# Mutating an antibody against a helical site on a DUF1922 protein

A tryptophan, bulky and aromatic, lay among the aliphatic and charged side chains of a largely helical site on the target, a DUF1922 domain-containing protein from Methanomicrobiales. The binder was an antibody Fv, numbered here sequentially along each chain. All structures and binding outcomes were computational predictions rather than measurements.

Target sequence: MNSCTYYTYIVYLIIRCPGCLSFTYVDKYQKWKLCPVCSETINPGKVQVYLDVETPSEAEIITRQLQKYLKEKRKKDLDEEEIQQIREEYAGWVRSHPPV

Starting Fv: VH: QVQLVESGGGVVRPGRSLRLSCAASGFTFSSYSMNWVRQAPGKGLEWVAYINDDGSKKYYRDSVKGRFTISRDDSKNTLYLQMNSLRTEDTAVYYCAREYSSFWYRLFYLYYLEVWGLGTTVTVSS VL: DIVMTQSPLSLSVTPGEPASISCRSSQSLLNILGMYTVDWYLQKPGHSPQLLIYLGSNRASGVPDRFSGSGSGTEYTLKISRVEAEDVGVYYCMQSLDFPFTFGQGTKLEIK

Predicted starting complex, target first:
């Protein structure tokens, strides 16, 4: 039972555009993405994946909040500890809020 | 053991100043947002001030804006409340409180006051 | 400012019986994650406040399962399924959606 449902929640990849550094997301099966901000073509296989999320609405919310966080803290990127923390905490949040 | 201990309370006349301290131990102080909450004698709880983990954001209740300053010294694991132009209505027990902290909570602005200090009493009277 | 209104302000309960405390907010406390940003605190006589329930329904560490939080929209409830003598004190709701954080007036719980 658990192994069958795990594949349905890994659908979208949170990434950054290498050209403009905006956070965006891509379906995990997409081979390329056009950056919605600067129009650069992004190869998802060539960029860091920050987080795997289950839904496009989660991807949109998380992407927006990460961009706000970096602006508010005047940071250029997340550090490795922050990336590890969001992955762990998203996984914990998904477990307490399973899909319907 | 996580512990918060306030000090610096006392009896003062209106118009005077006091500085409250909150000594923190048992956790990485610099990773946490902190709050002051007060309670007038026989009254309910009243939030006073907030400071985030790196000190870049500070918020105050309207009745203390311009008179009170929240600050932190992470090298001393200490939270401060500088209280100027004290009024009789500032008479209260003052608590420091630590928020729960995680990156998820900071990212989504989730706040709750997980750990409370013992309180220090401020009396402003003529 | 978001106003939090508690009822009742005083409650006298026979040990072993349930208790219910409500809190109404002047606006929805729903955040972007779909969580209600209301917390519940207990202040026992002569003590500092302590957290009971955070973000609507989550029990803080060490809080007995006879305490539960619920609600939606602008109405939130703390329930104690069977009141014990140690539950005596003043209960406060607090909203944490927006600054300034605001508390309800408090509900004093006493044992009959």
């Amino acid at each position: 039972m658990n192994s069958c449902t795990y594949y349905t929640y890994i659908v979208y990849l949170i990434i950054r555009c290498p050209g403009c550094l905006s956070f965006t997301y891509v379906d995990k099966y997409q081979k390329w993405k056009l950056c919605p901000v600067c129009s650069e073509t992004i190869n998802p296989g060539k960029v860091q994946v920050y987080l795997d999320v289950e839904t496009p609405s989660e991807a949109e919310i998380i992407t927006r909040q990460l961009q706000k966080y970096l602006k508010e803290k005047r940071k250029k990127d997340l550090d490795e500890e922050e990336i590890q923390q969001i992955r762990e905490e998203y996984a914990g949040w998904v477990r307490s809020h399973p899909p319907v | 053991q996580v512990q918060l201990v306030e000090s610096g309370g006392g009896v003062v006349r209106p118009g005077r100043s006091l500085r409250l301290s909150c000594a923190a131990s048992g956790f990485t102080f610099s990773s946490y947002s902190m709050n002051w909450v007060r309670q007038a004698p026989g009254k309910g709880l009243e939030w006073v001030a907030y400071i985030n983990d790196d000190g870049s954001k500070k918020y105050y209740r309207d009745s203390v804006k311009g008179r009170f300053t929240i600050s932190r010294d992470d090298s001393k694991n200490t939270l401060y409340l500088q209280m100027n132009s004290l009024r009789t209505e500032d008479t209260a027990v003052y608590y420091c409180a630590r928020e729960y902290s995680s990156f998820w909570y900071r990212l989504f602005y989730l706040y709750y006051l997980e750990v409370w200090g013992l309180g220090t009493t401020v009396t402003v009277s003529s | 400012d978001i106003v939090m209104t508690q009822s009742p302000l005083s409650l006298s309960v026979t040990p072993g019986e349930p208790a219910s405390i409500s809190c109404r907010s002047s606006q929805s406390l729903l955040n972007i994650l779909g969580m209600y940003t209301v917390d519940w605190y207990l202040q026992k006589p002569g003590h500092s406040p302590q957290l009971l329930i955070y973000l609507g329904s989550n029990r803080a560490s060490g809080v007995p399962d006879r305490f539960s939080g619920s609600g939606s929209g602008t109405e939130y409830t703390l329930k104690i399924s069977r009141v014990e003598a140690e539950d005596v004190g003043v209960y406060y709701c607090m909203q944490s959606l927006d600054f300034p954080f605001t508390f309800g007036q408090g509900t004093k719980l006493e044992i009959k």

Initially, heavy-chain Phe103, Trp104, Leu107 and Phe108 of CDR-H3 lay against the target helices, with Trp104 meeting that tryptophan, Trp93. In CDR-H2, Asp53 and Asp54 paired with target Lys73, and Lys57 with target Glu72. Each candidate was built from and compared with the best design so far, called the reference.

## Heavy-chain Phe103Leu/Trp104Leu

Heavy-chain Phe103Leu/Trp104Leu scored far below the starting design. Phe103 had contacted target Leu66, Tyr69, Glu82, Gln85 and Ile86, while Trp104 had covered target Ile62, Ile86, Glu89, Tyr90 and Trp93. The candidate could not be placed reliably, so its contacts offered no explanation, and neither leucine could be blamed alone.

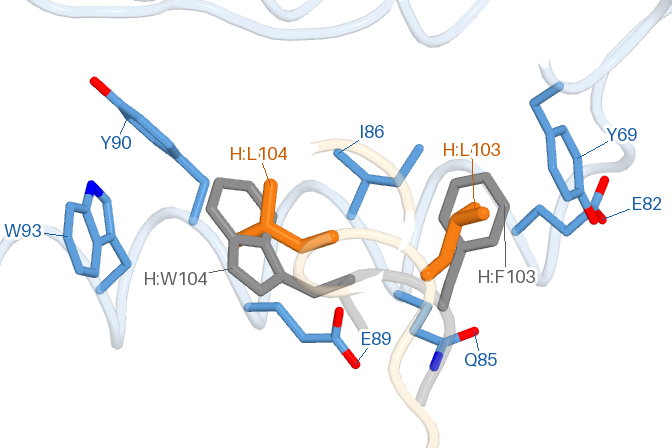
Heavy-chain Phe103Leu/Trp104Leu, with old side chains gray, new ones orange, and target residues, including Tyr69 and Trp93, blue. Only one of the repeated predictions is pictured each time, with dashes for its possible hydrogen bonds; the text follows the consensus of the predictions, so the two can differ.

## Light-chain Leu33Met

Light-chain Leu33Met, in CDR-L1, was predicted to impair binding. Leucine had only grazed target Trp93, whereas methionine rested against both Trp93 and Ile61. Light-chain Met35 also reached that tryptophan, but heavy-chain Phe103 lost target Leu66, so the added packing may have come at a cost to CDR-H3 in this background.

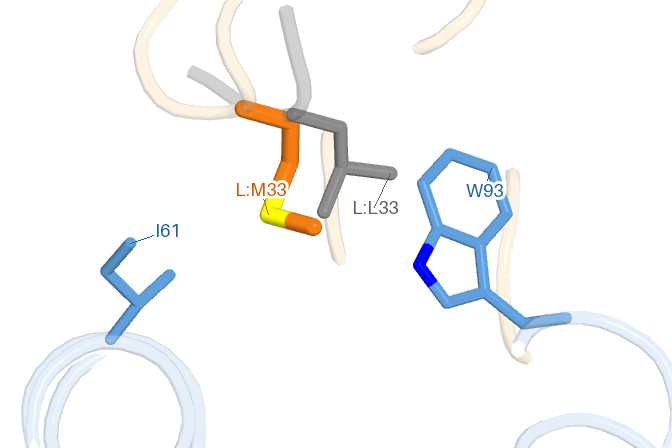
Light-chain Leu33Met beside target Ile61 and Trp93.

## Heavy-chain Tyr109Glu

Heavy-chain Tyr109Glu scored above the reference and replaced it. This CDR-H3 position exchanged a hydrogen bond to target Glu72 for a salt bridge with target Lys68. The new ion pair presumably outweighed the repulsion from having a carboxylate close to Glu72.

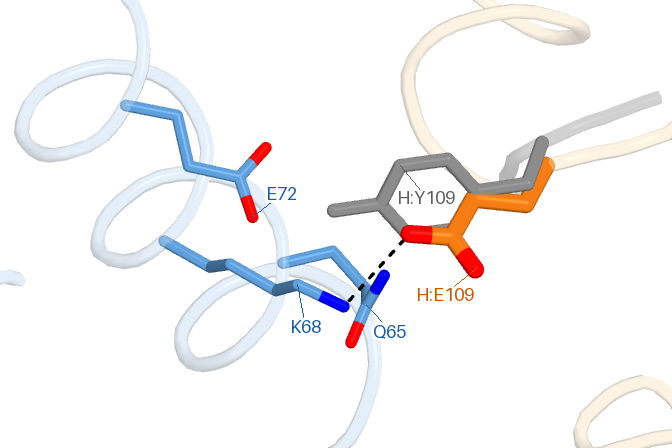
Heavy-chain Tyr109Glu with target Gln65, Lys68 and Glu72.

## Heavy-chain Trp104Tyr

Heavy-chain Trp104Tyr was predicted to impair binding severely. Tyrosine still lay against target Glu89, Tyr90 and Trp93, but the Ile62 contact and the backbone hydrogen bond to Glu89 disappeared. A rigid ring tipped with a polar hydroxyl may have fitted this mostly nonpolar patch poorly.

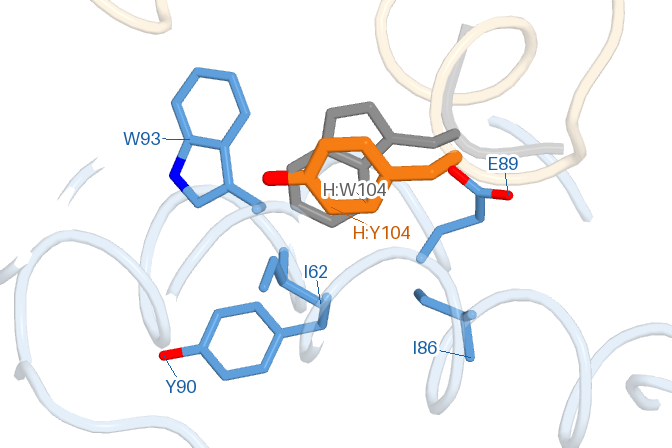
Heavy-chain Trp104Tyr among target Ile62, Glu89, Tyr90 and Trp93.

## Heavy-chain Trp104Met/Arg106Leu

The candidate carrying heavy-chain Trp104Met/Arg106Leu scored below the reference. Methionine kept the tryptophan's contacts except target Ile62, and Leu106 met target Tyr69, whereas arginine had merely brushed Gln85. Hydrogen bonds from heavy-chain Ser102 to target Glu89 and from heavy-chain Leu107 to target Gln65 were lost, and heavy-chain Lys57 approached the like charge of target Lys68. The two mutations' effects could not be separated.

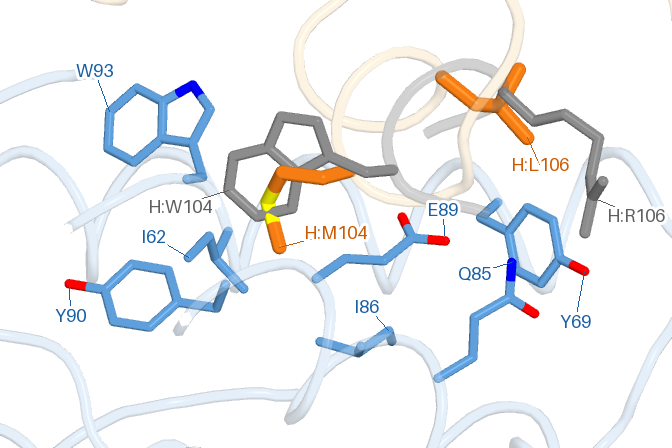
Heavy-chain Trp104Met/Arg106Leu with target Tyr69, Gln85, Glu89 and Trp93.

## Heavy-chain Ser102Asn

Heavy-chain Ser102Asn left predicted binding essentially unchanged and was not retained. Asparagine preserved the hydrogen bond to target Glu89 and added packing there. The backbones of heavy-chain Phe103 and Trp104 both released that glutamate, while Phe103 bonded to target Gln85 instead, suggesting a roughly even exchange.

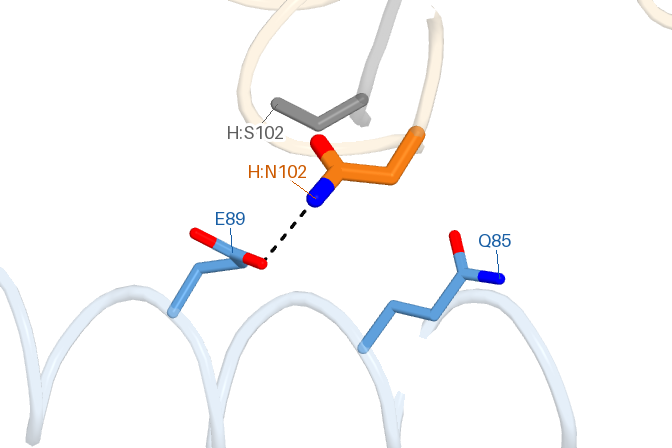
Heavy-chain Ser102Asn near target Gln85 and Glu89.

## Heavy-chain Asp54Tyr/Trp104Ser

With heavy-chain Asp54Tyr/Trp104Ser, the design scored far below the reference. No dependable binding geometry emerged. One mutation removed a charge paired with target Lys73, and the other removed the nonpolar bulk facing target Tyr90 and Trp93. Either loss, or both, could have been responsible.

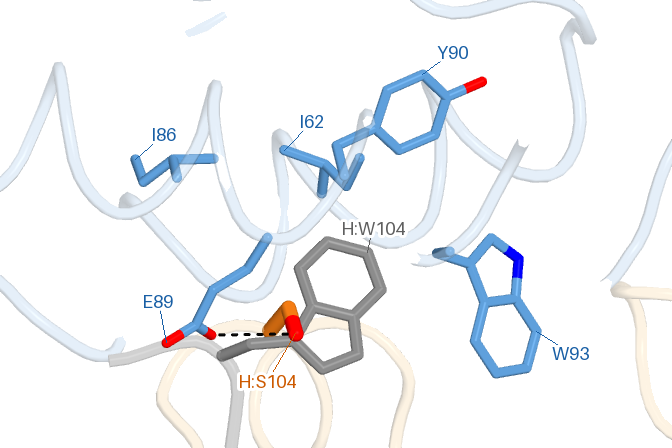
Heavy-chain Trp104Ser facing target Glu89, Tyr90 and Trp93.

## Heavy-chain Trp104Leu

Heavy-chain Trp104Leu was predicted to improve binding and was carried forward. Leucine gave up target Ile62 but kept the packing with Glu89, Tyr90 and Trp93 and the backbone bond to Glu89. Heavy-chain Tyr105 now reached target Trp93, and heavy-chain Arg106 met target Tyr69 and paired with Glu72.

A compact hydrophobic side chain may have let the loop resettle, repaying the loss of hydrogen bonds at heavy-chain Ser102 and Leu107 and of Phe103's contact with target Leu66. The result also suggested that losing Ile62 had not by itself caused the earlier setbacks.

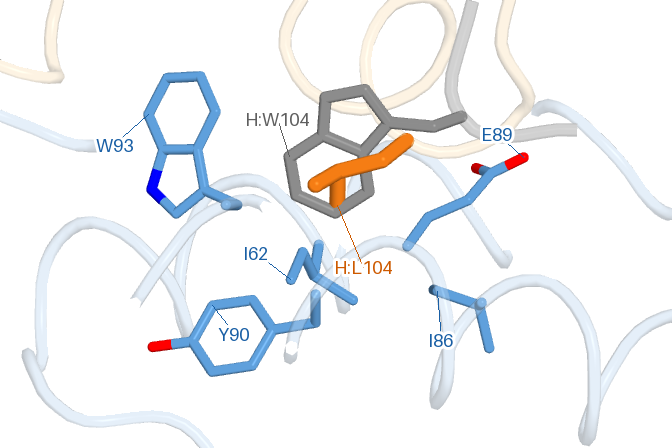
Heavy-chain Trp104Leu amid target Ile62, Glu89, Tyr90 and Trp93.

## Heavy-chain Phe108Gln/light-chain Ile32Lys

Heavy-chain Phe108Gln/light-chain Ile32Lys scored far below the new reference. Phe108 had covered target Glu58, Ile61, Ile62 and Trp93, and light-chain Ile32 had shared the contact with Ile61. Polar replacements probably suited this largely hydrophobic surface badly, although the candidate's placement was uncertain and neither mutation was tested alone.

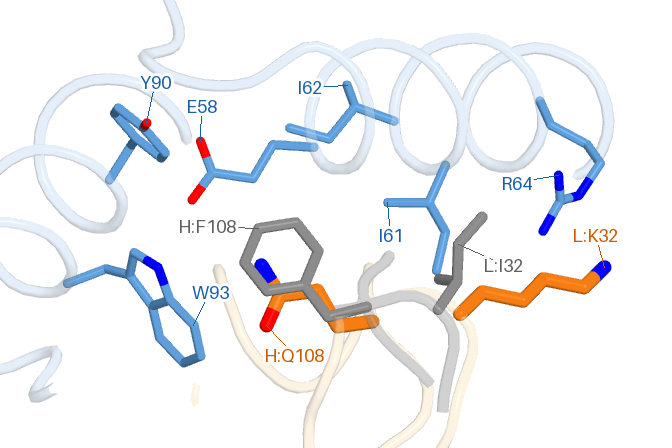
Heavy-chain Phe108Gln/light-chain Ile32Lys, superimposed on the earlier design's pose, near target Ile61, Ile62 and Trp93.

## Heavy-chain Leu107Val

Heavy-chain Leu107Val was predicted to impair binding greatly. Leucine had contacted target Gln65, Leu66 and Ile86, whereas valine touched Ile62 and Gln65. The shorter, beta-branched side chain apparently could not reach as far, and gains elsewhere, including a restored salt bridge from heavy-chain Glu109 to target Lys68, did not compensate.

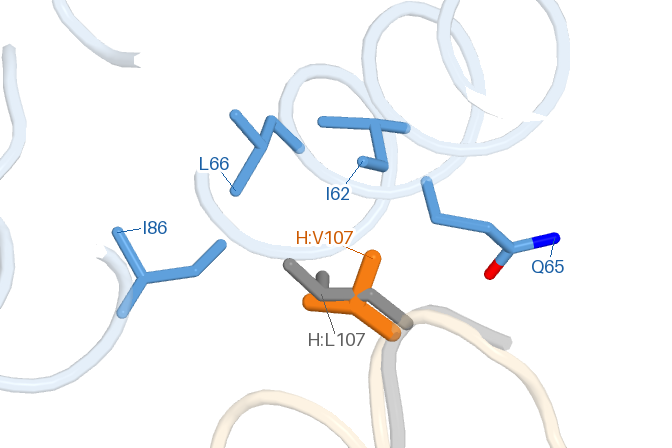
Heavy-chain Leu107Val with target Ile62, Gln65, Leu66 and Ile86.

## Light-chain Asn58Gln/Asp98Glu

Light-chain Asn58Gln/Asp98Glu scored about level with the reference, which stayed in place. Neither original residue had engaged the target consistently. Gln58 in CDR-L2 only skimmed target His97, and Glu98 in CDR-L3 found no lasting partner, as might be expected of conservative changes outside the main interface.

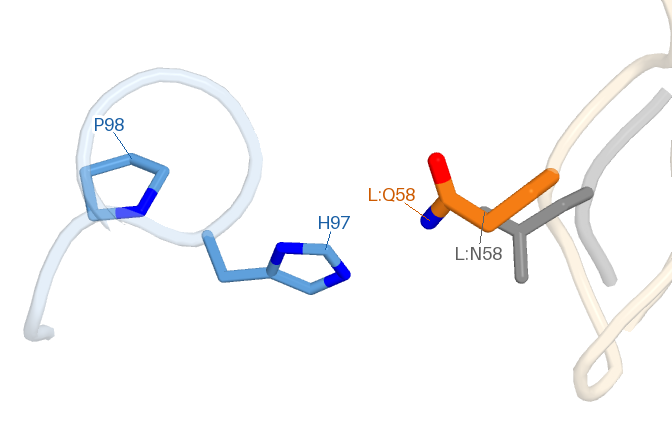
Light-chain Asn58Gln near target His97 and Pro98.

## Heavy-chain Glu114Asp/light-chain Ile32Met

Predicted binding hardly changed with heavy-chain Glu114Asp/light-chain Ile32Met, and the pair was set aside. Neither acid at heavy-chain position 114 made persistent contact. Light-chain residue 32 shifted from target Ile61 to Glu60, suggesting some tolerance for another nonpolar side chain there.

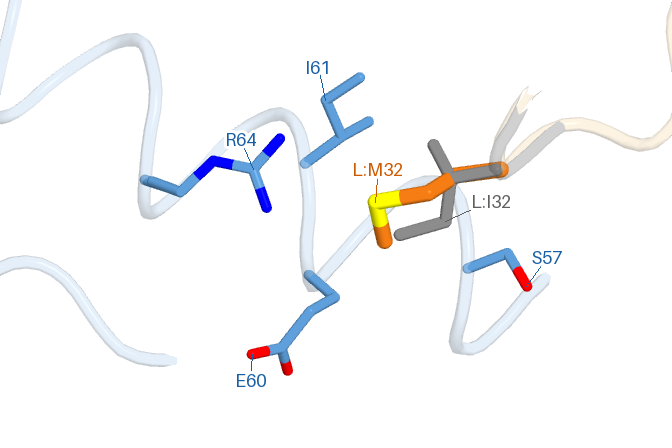
Light-chain Ile32Met beside target Glu60 and Ile61.

## Light-chain Asn58Gln

On its own, light-chain Asn58Gln scored much like the reference and was not adopted. Glutamine again made only glancing contact with target His97. The salt bridge between heavy-chain Arg106 and target Glu72 vanished without evident cost, implying that it contributed little.

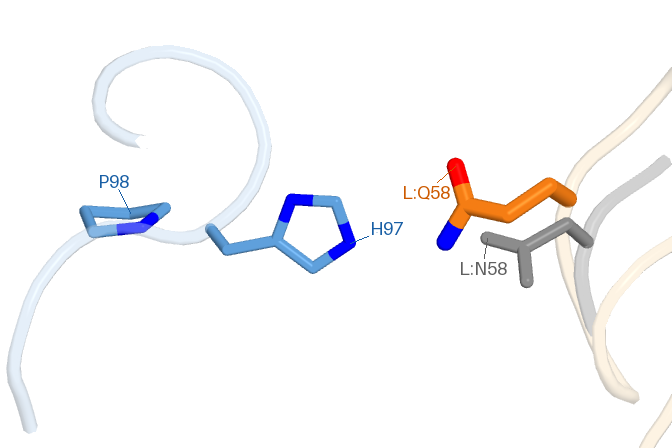
Light-chain Asn58Gln alongside target His97 and Pro98.

## Heavy-chain Phe103Leu/light-chain Leu33Met

Heavy-chain Phe103Leu/light-chain Leu33Met was predicted to improve binding and became the reference. Leu103 kept target Tyr69, Glu82 and the backbone bond to Glu89, while trading Leu78 and Gln85 for Ile86. Light-chain residue 33 moved from polar target Ser57 and Glu58 to Ile61, plausibly a better match for a nonpolar side chain. Heavy-chain Ser102, Leu107 and Glu109 recovered their polar links to target Glu89, Gln65 and Lys68, respectively.

Neither mutation could be credited alone. Both had appeared in lower-scoring candidates, so their value seemed to depend on the surrounding sequence.

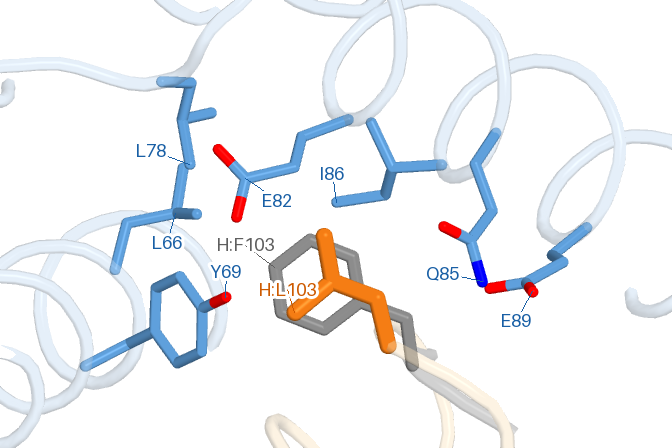
Heavy-chain Phe103Leu among target Tyr69, Glu82, Ile86 and Glu89.

## Heavy-chain Leu107Val on the updated reference

Repeated in this background, heavy-chain Leu107Val scored far below the reference. Valine retained target Gln65, including the backbone bond, and Leu66, but exchanged Ile86 for Tyr69. Heavy-chain Phe108 also lost target Trp93. In both valine candidates, position 107 had let go of target Ile86, supporting the inference that leucine's reach mattered.

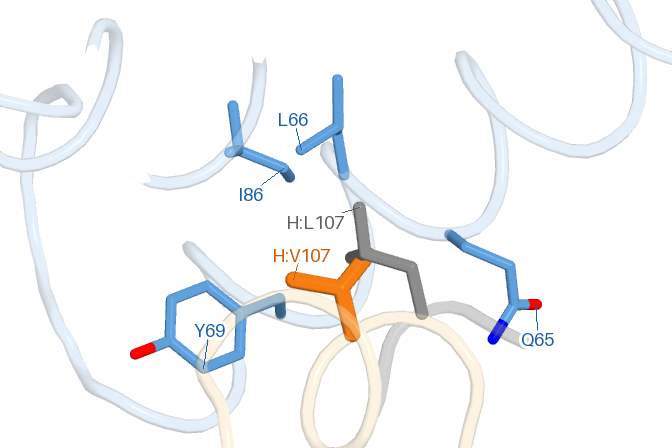
Heavy-chain Leu107Val with target Gln65, Leu66, Tyr69 and Ile86.

## Heavy-chain Tyr100Ile

Heavy-chain Tyr100Ile was predicted to impair binding and was discarded. Neither side chain held a stable contact with the target, so the interface did not explain the result. An indirect effect on the shape of CDR-H3 remained possible.

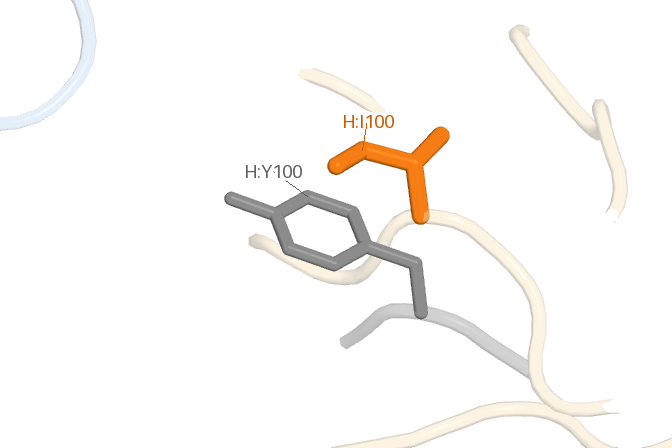
Heavy-chain Tyr100Ile, with no target residue near enough to be drawn.

## Heavy-chain Phe103Leu/Trp104Leu/Tyr109Glu with light-chain Leu33Met

The best design combined heavy-chain Phe103Leu/Trp104Leu/Tyr109Glu with light-chain Leu33Met. It scored far above the starting Fv, and its interface was modelled with confidence.

Final Fv: VH: QVQLVESGGGVVRPGRSLRLSCAASGFTFSSYSMNWVRQAPGKGLEWVAYINDDGSKKYYRDSVKGRFTISRDDSKNTLYLQMNSLRTEDTAVYYCAREYSSLLYRLFELYYLEVWGLGTTVTVSS VL: DIVMTQSPLSLSVTPGEPASISCRSSQSLLNIMGMYTVDWYLQKPGHSPQLLIYLGSNRASGVPDRFSGSGSGTEYTLKISRVEAEDVGVYYCMQSLDFPFTFGQGTKLEIK

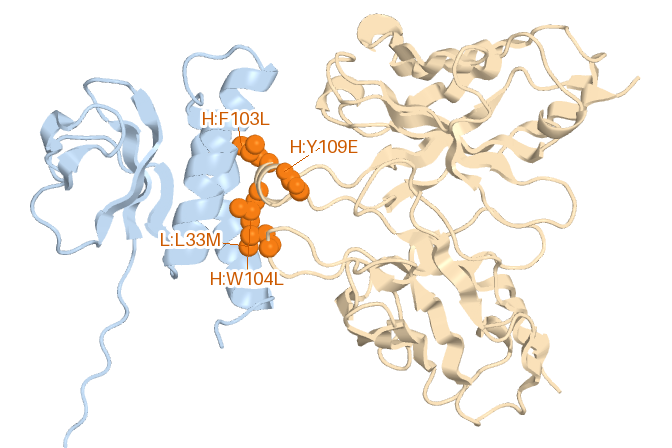
The final complex, with the target pale blue, the binder pale orange, and side chains differing from the start as orange spheres.

The predictions favored a hydrophobic CDR-H3 core. Heavy-chain Leu103 lay against target Tyr69 and Ile86, Leu104 against target Tyr90 and Trp93, Leu107 between target Leu66 and Ile86, and Phe108 over target Ile61, Ile62 and Trp93. Light-chain Met33 extended this nonpolar surface. Fit seemed to matter more than size, although the leucines at heavy-chain 103 and 104 were favored together only in the design that also carried heavy-chain Glu109 and light-chain Met33.

Around that core, the preferred design placed acids at heavy-chain 109 opposite target Lys68 and at heavy-chain 53 and 54 opposite target Lys73. It also kept heavy-chain Lys57 opposite target Glu72, and hydrogen bonds to target Gln65 and Glu89. The predictions argued against heavy-chain valine at 107, tyrosine at 104 and isoleucine at 100 and, from combined mutations only, against polar replacements at heavy-chain 104 and 108 and light-chain 32.